The target is the flagellar protein FliT.

Target sequence: MRLGEKAQQCQLLQEQIEQLFQTEFYSVEEAAALVAKLNTLLVTPIDPSDTPVESAEFLQQNLDWLQKTMAKLSAQRDAVAESMLTIQKGRRARHSYGQHN

Starting minibinder sequence: MNPFHALIYNLAARLRQLVRDYAEQFRRRGASKAEAREFGEKRLGIYESIKEYVEAFDDEADDDDEDSIEALYDLLEEIYDAIVKLYEAAA

Structure prediction before any mutation:
Amino acid sequence: MRLGEKAQQCQLLQEQIEQLFQTEFYSVEEAAALVAKLNTLLVTPIDPSDTPVESAEFLQQNLDWLQKTMAKLSAQRDAVAESMLTIQKGRRARHSYGQHN
Amino acid sequence: MNPFHALIYNLAARLRQLVRDYAEQFRRRGASKAEAREFGEKRLGIYESIKEYVEAFDDEADDDDEDSIEALYDLLEEIYDAIVKLYEAAA
Repeated sequence: MRLGEKAQQCQLLQEQIEQLFQTEFYSVEEAAALVAKLNTLLVTPIDPSDTPVESAEFLQQNLDWLQKTMAKLSAQRDAVAESMLTIQKGRRARHSYGQHN
Repeated sequence: MNPFHALIYNLAARLRQLVRDYAEQFRRRGASKAEAREFGEKRLGIYESIKEYVEAFDDEADDDDEDSIEALYDLLEEIYDAIVKLYEAAA
């Protein structure tokens, strides 16, 4: 895949992930799946025909996106800290192993 | 795997690949010391953010989470080693 096409598909996935994170109660499963798709897209080696400058710019944009994404997740974690995580863990534990066998 | 553990794992795997790709780039074309230091600082910041999540997961984990927490720590070790190798190549 040429770098131009890879960059366009990368941007689409990044925008989908960003839109999902703007939802107050987004599906964490959907977010994980989108990041997995992004990783699969980006495993392919950089084509030797692409210039070093274009390749470096693409990697820099991806690093900046990841930095912004981690900062956003940390801010969301701080804002909705224990109540949401506790509720999800409680429901999952009760659902999975609530029966005595 | 816990969906939140999977999300963090997949973001950490993204960082691992970025570090590997930068290391290959630097070997092919060379890098200035300033360029290598800037990339190293940004990657360490992201690494530390991921590590904080993994440590919080570990503090909250029960027996059902043990395998995913182990996988997360293994991935963190891989990332740290890759960052160190990148610094060594830039020196």

Every structure and outcome here is a computed view of the interface, and none comes from a laboratory measurement.

## Phe4 and Ile46

With Phe4→Leu + Ile46→Arg in the binder, predicted affinity decreases sharply. In the parent sequence, Phe4 on helix 1 rests on FliT Val28, and Ile46 on helix 2 covers FliT Leu63, Leu66 and Gln67. The mutant cannot be placed reliably, so its contacts are unknown. Burying a charge against two leucines is the likelier problem, though the two changes are not separated here. Neither is kept.

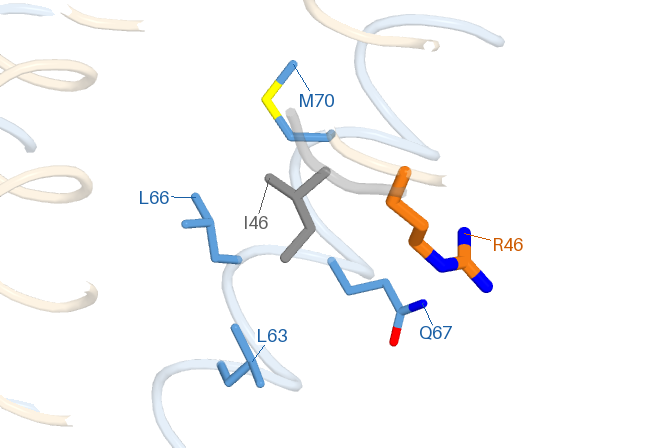
Ile46→Arg, overlaid on the parent pose near FliT Leu63, Leu66, Gln67 and Met70, with the old side chain gray, the new one orange and target residues blue. These views use one predicted model apiece and draw its polar contacts as dashes; the discussion ignores those that don't recur across predictions.

## Asp21

Asp21→Phe decreases predicted affinity. The aspartate lies against FliT Leu59, whereas the ring reaches FliT Pro52 and the binder shifts. Far from the change, binder Asn10 leaves FliT Ala36, and binder Tyr53 loses its hydrogen bond to the backbone of FliT Ser74. Accommodating the ring seems to disturb the wider fit, and Asp21 stays.

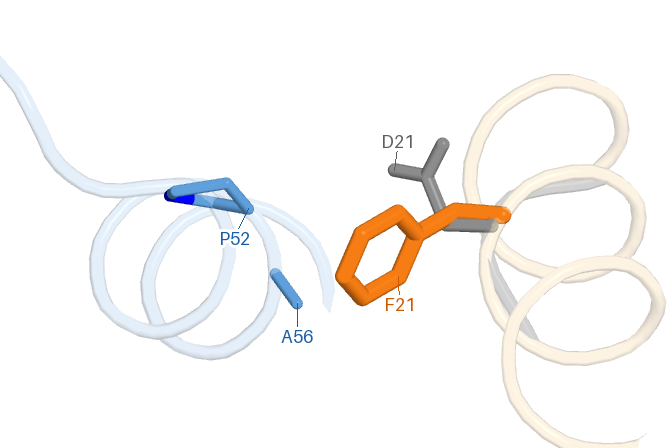
Asp21→Phe with FliT Pro52 and Ala56, the parent binder overlaid on the new pose.

## Tyr22 and Gln25

The mutant Tyr22→Trp + Gln25→Tyr leaves predicted affinity about the same. Tryptophan keeps the contacts with FliT Leu59 and Leu63 and adds FliT Ala56, but it only leans on FliT Gln60, whose backbone the old tyrosine hydrogen-bonds. Binder position 25 trades FliT Ser55 for Pro52 and Ala56. The added aromatic surface may just offset what is lost, and the parent sequence stands.

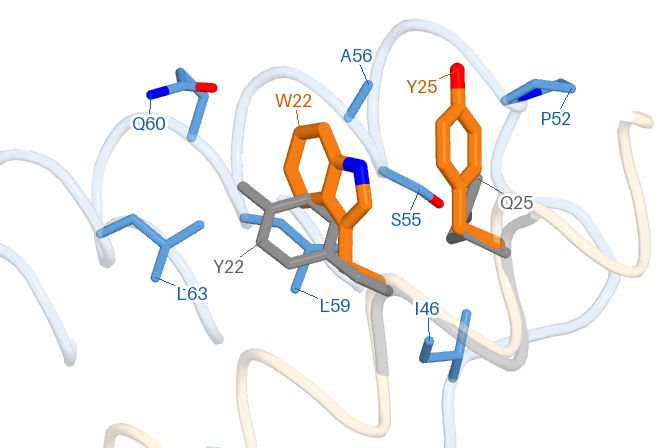
Tyr22→Trp + Gln25→Tyr beside FliT Pro52, Ser55, Ala56, Leu59, Gln60 and Leu63.

## Leu15

Leu15→Ala brings a large decrease in predicted affinity. The leucine sits against FliT Leu66, in the middle of the hydrophobic face. With alanine, the binder adopts a different pose in which this residue only grazes FliT Leu59. Leu15 has a small footprint but probably supplies bulk that seats helix 1, so it is retained.

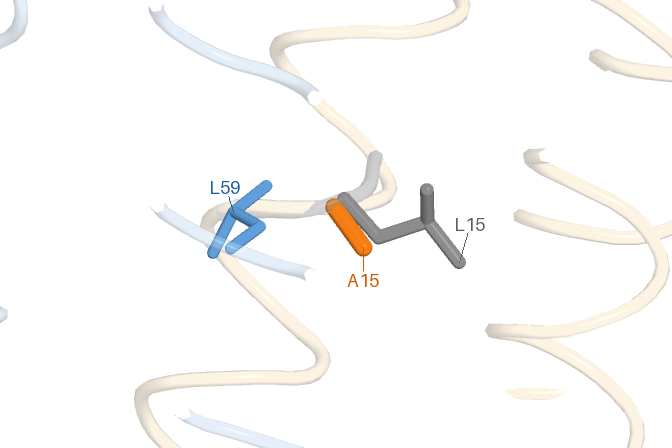
Leu15→Ala near FliT Leu59, with the parent binder superposed on the mutant pose.

## Arg14 and Glu52

Predicted affinity hardly moves with Arg14→Lys + Glu52→Val. Like arginine, lysine runs along FliT Leu38 and Leu42 and hydrogen-bonds to FliT Asn62, although it exchanges FliT Asn39 for Trp65. One long, positively charged side chain apparently stands in for the other. Binder position 52 only brushes FliT Arg77 in either form. The pair is not carried forward.

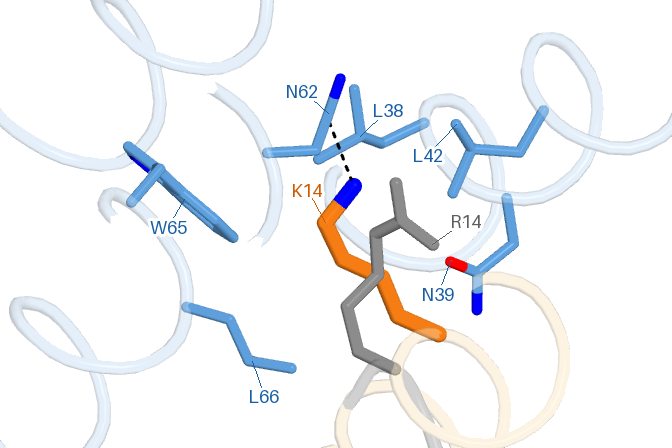
Arg14→Lys among FliT Leu38, Asn39, Leu42, Asn62 and Trp65.

## Arg14

Arg14→Ile increases predicted affinity. Isoleucine keeps the contacts with FliT Leu38, Asn39 and Leu42 and adds FliT Val35, while binder Phe39 settles onto FliT Leu63. Two hydrogen bonds disappear: the arginine's to FliT Asn62, and one from the binder's Asn10 backbone to FliT Asn39. This mostly aliphatic patch appears to suit a compact hydrophobic residue better than arginine or lysine, even at that price. The mutant becomes the parent sequence.

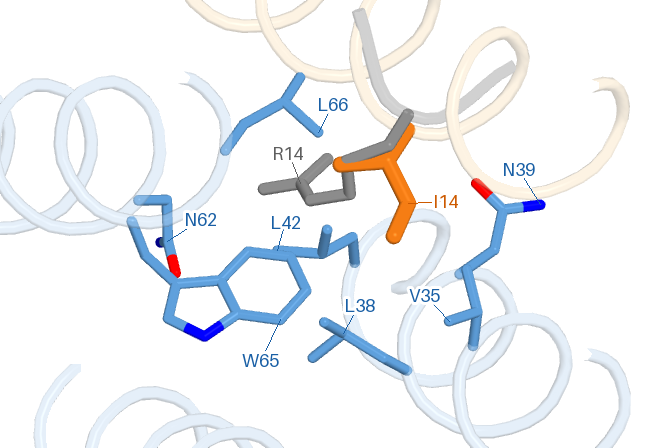
Arg14→Ile with FliT Val35, Leu38, Asn39, Leu42 and Asn62.

## Asn10

After Asn10→Ala, predicted affinity is essentially unchanged. Alanine still meets FliT Val35 and Ala36 but cannot make the side-chain hydrogen bond to the backbone of FliT Ala32. Elsewhere, binder Tyr53 gains a hydrogen bond to FliT Ser74, and binder Ser49 leaves FliT Met70. The asparagine's bond looks dispensable, but with nothing gained overall, Asn10 remains.

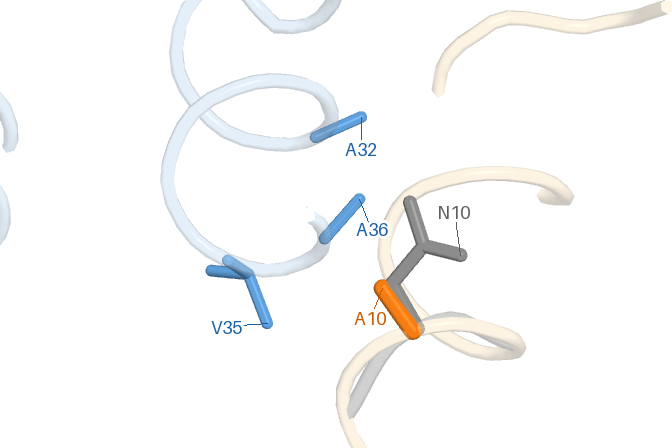
Asn10→Ala facing FliT Ala32, Val35 and Ala36.

## Arg29 and Glu35

Arg29→Leu + Glu35→Trp makes no appreciable difference to predicted affinity. In the binder's loop, leucine takes over the arginine's contact with FliT Pro52. Trp35 reaches FliT Ala56, where the glutamate has no consistent partner. Binder Asp21 picks up FliT Ile46, but binder Gln25 loses its hydrogen bond to the FliT Pro52 backbone, and binder Ser49 comes off FliT Met70. These exchanges may cancel, and neither change is adopted.

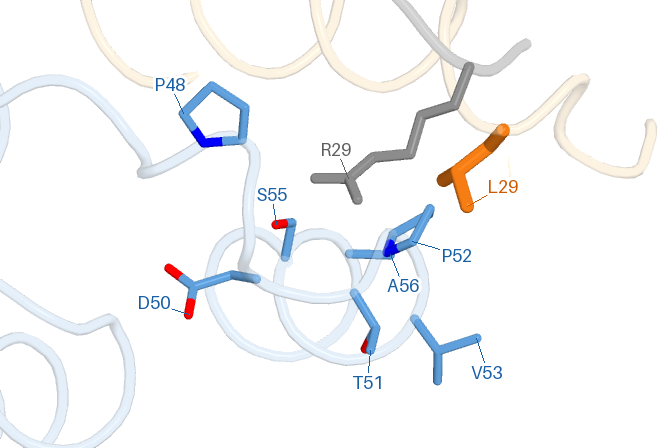
Arg29→Leu near FliT Pro48, Asp50, Pro52, Val53 and Ala56.

## Leu7

Predicted affinity decreases with Leu7→Tyr. The leucine occupies a pocket lined by FliT Val28, Ala31, Ala32, Val35 and Leu73. Tyrosine touches all of these and FliT Phe21 too, so lost contacts do not explain the result. The ring may crowd the pocket, or its hydroxyl may be buried without a partner. The parent sequence keeps leucine.

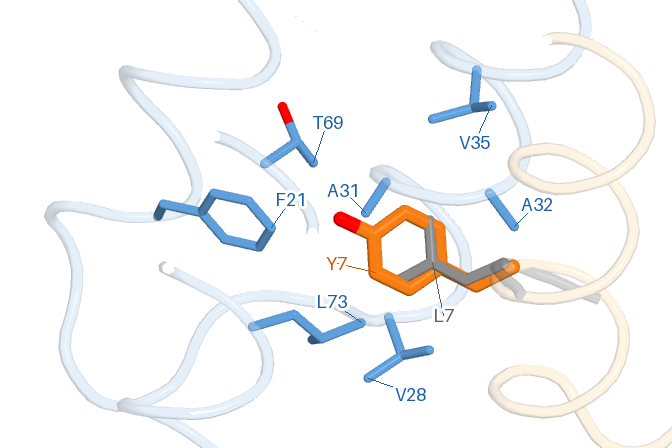
Leu7→Tyr among FliT Phe21, Val28, Ala31, Ala32, Val35 and Leu73, with the parent binder placed on the new pose.

## Arg28

Arg28→Lys has little effect on predicted affinity. Neither side chain holds a persistent contact with FliT in this comparison, and the positive charge is preserved. Binder Gln25 loses its hydrogen bond to the FliT Pro52 backbone, apparently at little cost. Arginine stays.

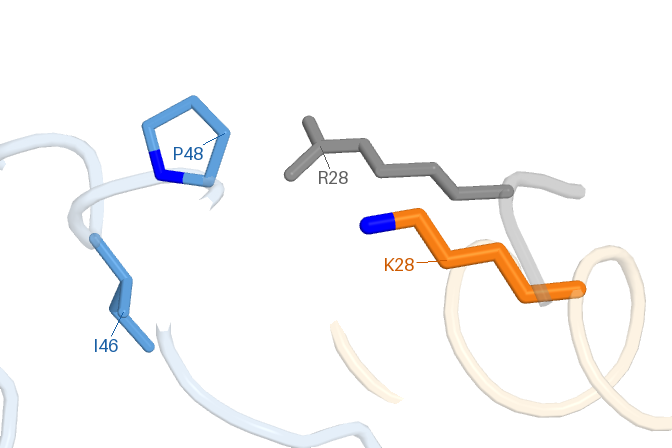
Arg28→Lys shown with FliT Ile46 and Pro48.

## Leu11 and Arg29

For Leu11→Trp + Arg29→Glu, predicted affinity decreases. Binder Leu11 bridges FliT Val35, Leu66 and Met70. Tryptophan gives up Val35, reaches FliT Trp65 and Leu73, and hydrogen-bonds to FliT Thr69. Contacts along helix 1 rearrange: binder Ile14 moves from FliT Val35 to Leu66, and binder Asn10 loses its bond to FliT Ala32. Meanwhile, Glu29 retains only a trace of the arginine's contact with FliT Pro52. An oversized central residue is a plausible cause, but the loop change could contribute. Both are dropped.

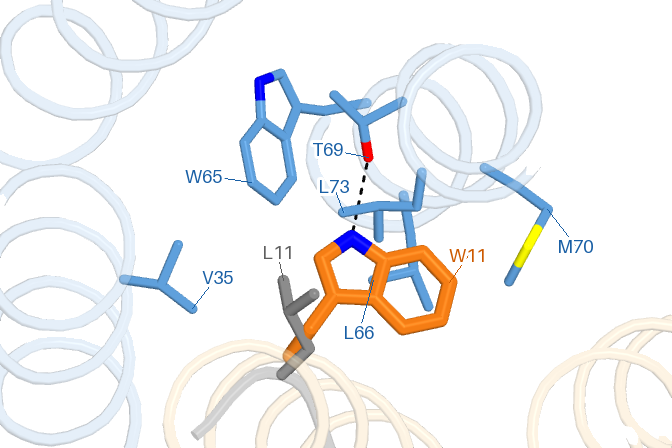
Leu11→Trp with FliT Val35, Trp65, Leu66, Thr69, Met70 and Leu73.

## Tyr22

Predicted affinity holds steady with Tyr22→Leu. Both residues lie on FliT Leu59, suggesting that this contact does not need a ring. Binder Ile14, Gln25 and Phe39 lose touch with FliT Val35, Ser55 and Leu63, respectively, without an evident penalty. The parent sequence is unchanged.

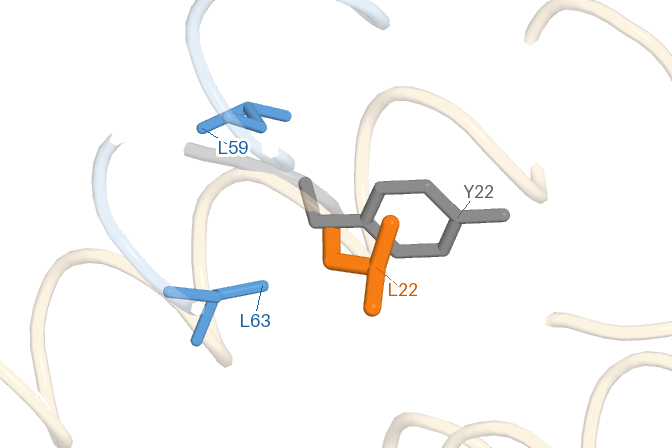
Tyr22→Leu next to FliT Leu59 and Leu63.

## Arg29 and Tyr53

Together, Arg29→Gly + Tyr53→His increase predicted affinity. Glycine only skims FliT Pro52 and Val53, where arginine rests on Pro52. Histidine keeps the tyrosine's contacts with FliT Leu73 and Arg77 but leaves FliT Met70, and it hydrogen-bonds to FliT Ser74 in place of the bonds to the Leu73 and Ser74 backbone.

Along helix 1, binder Leu18, Asp21 and Tyr22 gain FliT Leu59, Ile46 and Ala56, respectively, while binder Gln25 loses its bond to the Pro52 backbone. A more flexible loop may let the helix settle, or histidine may better suit the polar rim. Neither change is tested alone, and both enter the parent sequence.

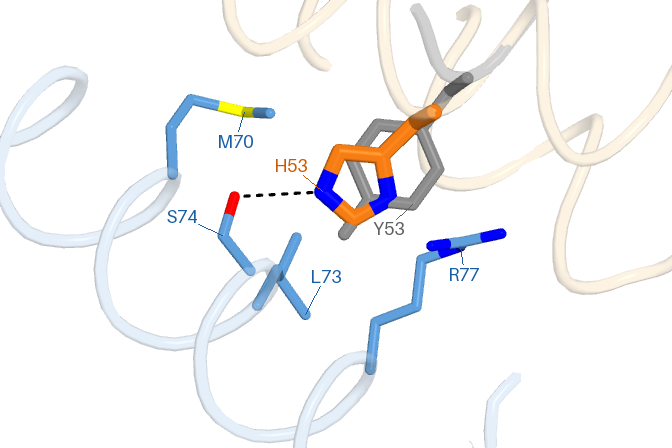
Tyr53→His beside FliT Met70, Leu73, Ser74 and Arg77.

## Ile46

Ile46→Met in the binder leaves predicted affinity roughly level. Methionine stays on FliT Leu66 and Gln67 but misses FliT Leu63. A few helix 1 contacts also lapse, including that of binder Gln17 with FliT Leu42. Tolerance of another nonpolar residue fits the idea that charge is the difficulty in the earlier arginine mutant, without proving it. Isoleucine is retained.

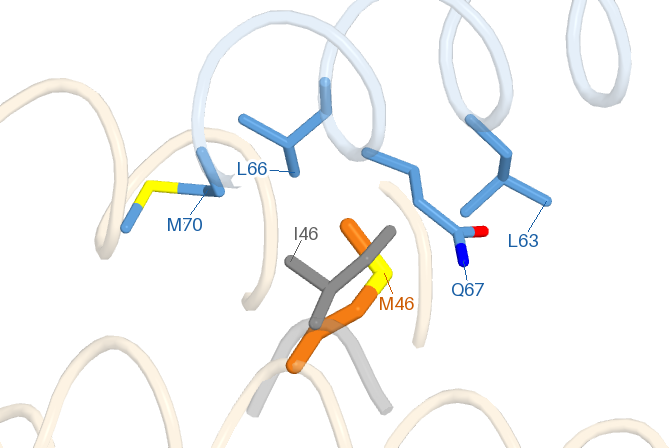
Ile46→Met against FliT Leu63, Leu66, Gln67 and Met70.

## Phe4 and Ile50

Phe4→Glu + Ile50→Leu gives much the same predicted affinity as the parent sequence. Glutamate still touches FliT Val28, and leucine replaces isoleucine on FliT Met70. Binder Asp21 and Gln25 leave FliT Ile46, and binder Tyr22 leaves FliT Ala56. Since position 4 accepts even a charged residue here, Ile46→Arg looks more suspect than Phe4→Leu in the first mutant. Phe4 and Ile50 remain.

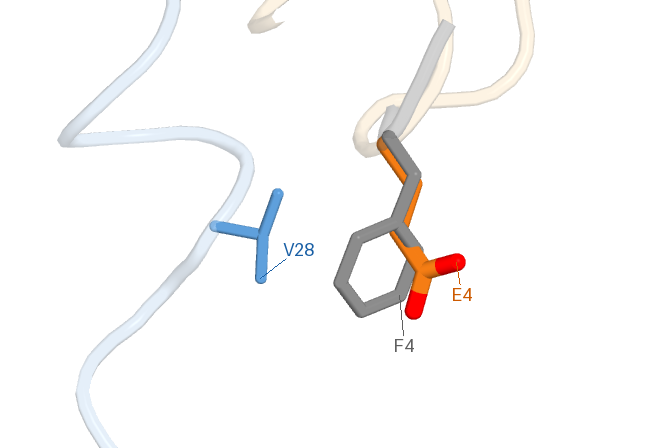
Phe4→Glu alongside FliT Val28.

## Arg43

With Arg43→Ser, predicted affinity increases. The arginine lies against FliT Leu63, which serine scarcely reaches, so the contacts offer no direct explanation. Removing a bulky, charged group from beside a hydrophobic surface may ease crowding or the cost of shedding water. The change is kept.

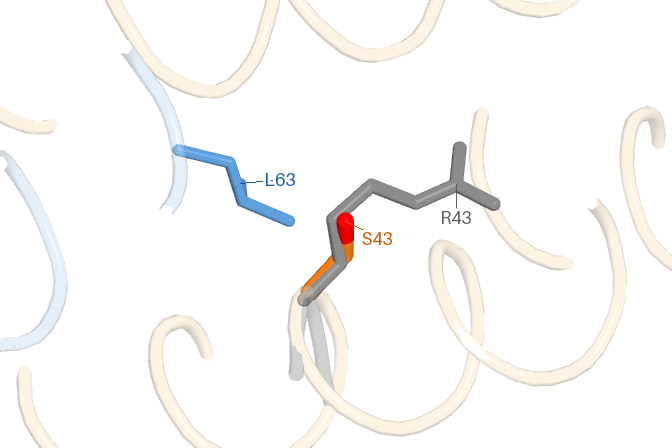
Arg43→Ser near FliT Leu63.

## The resulting design

The best design of the series carries Arg14→Ile + Arg29→Gly + Arg43→Ser + Tyr53→His. Its predicted affinity is far above that of the starting sequence, and its interface is modelled with confidence.

Final sequence: MNPFHALIYNLAAILRQLVRDYAEQFRRGGASKAEAREFGEKSLGIYESIKEHVEAFDDEADDDDEDSIEALYDLLEEIYDAIVKLYEAAA

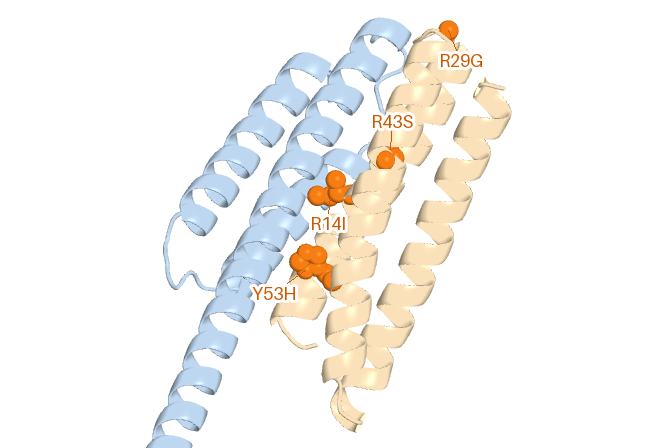
The final complex, with FliT pale blue, the binder pale orange and side chains that differ from the start as orange spheres.

## What FliT wants from a binder

The predictions favor two helices presenting medium-sized aliphatic side chains to FliT's hydrophobic face. On helix 1, binder Leu7 fills the pocket around FliT Ala31 and Leu73, and Leu11 spans FliT Val35 and Met70. Binder Ile14 covers FliT Leu38 and Leu42, Leu15 meets FliT Leu66, and Leu18 reaches FliT Leu59 and Leu63. On helix 2, binder positions 46 and 50 continue this surface over FliT Leu66 and Met70, and both tolerate similar nonpolar residues.

Polar groups are favored at the rim. In the final model, binder Ser49 and His53 hydrogen-bond to FliT Ser74, binder Lys42 forms a salt bridge with FliT Asp64, and binder Arg28 bonds to the backbone of FliT Pro48 and Asp50. Serine is preferred to arginine at binder position 43, while Gly29 and His53 are supported only as a pair. Binder positions 4, 10 and 22 appear permissive.

The predictions argue against trimming binder Leu15, placing large rings at positions 7 and 21, or leaving a long, charged residue at 14. Tryptophan at 11 and arginine at 46 also look best avoided, though each is seen only alongside another change. Added bulk and hydrogen bonds do not reliably increase predicted affinity, and a close nonpolar fit at the center appears to matter more.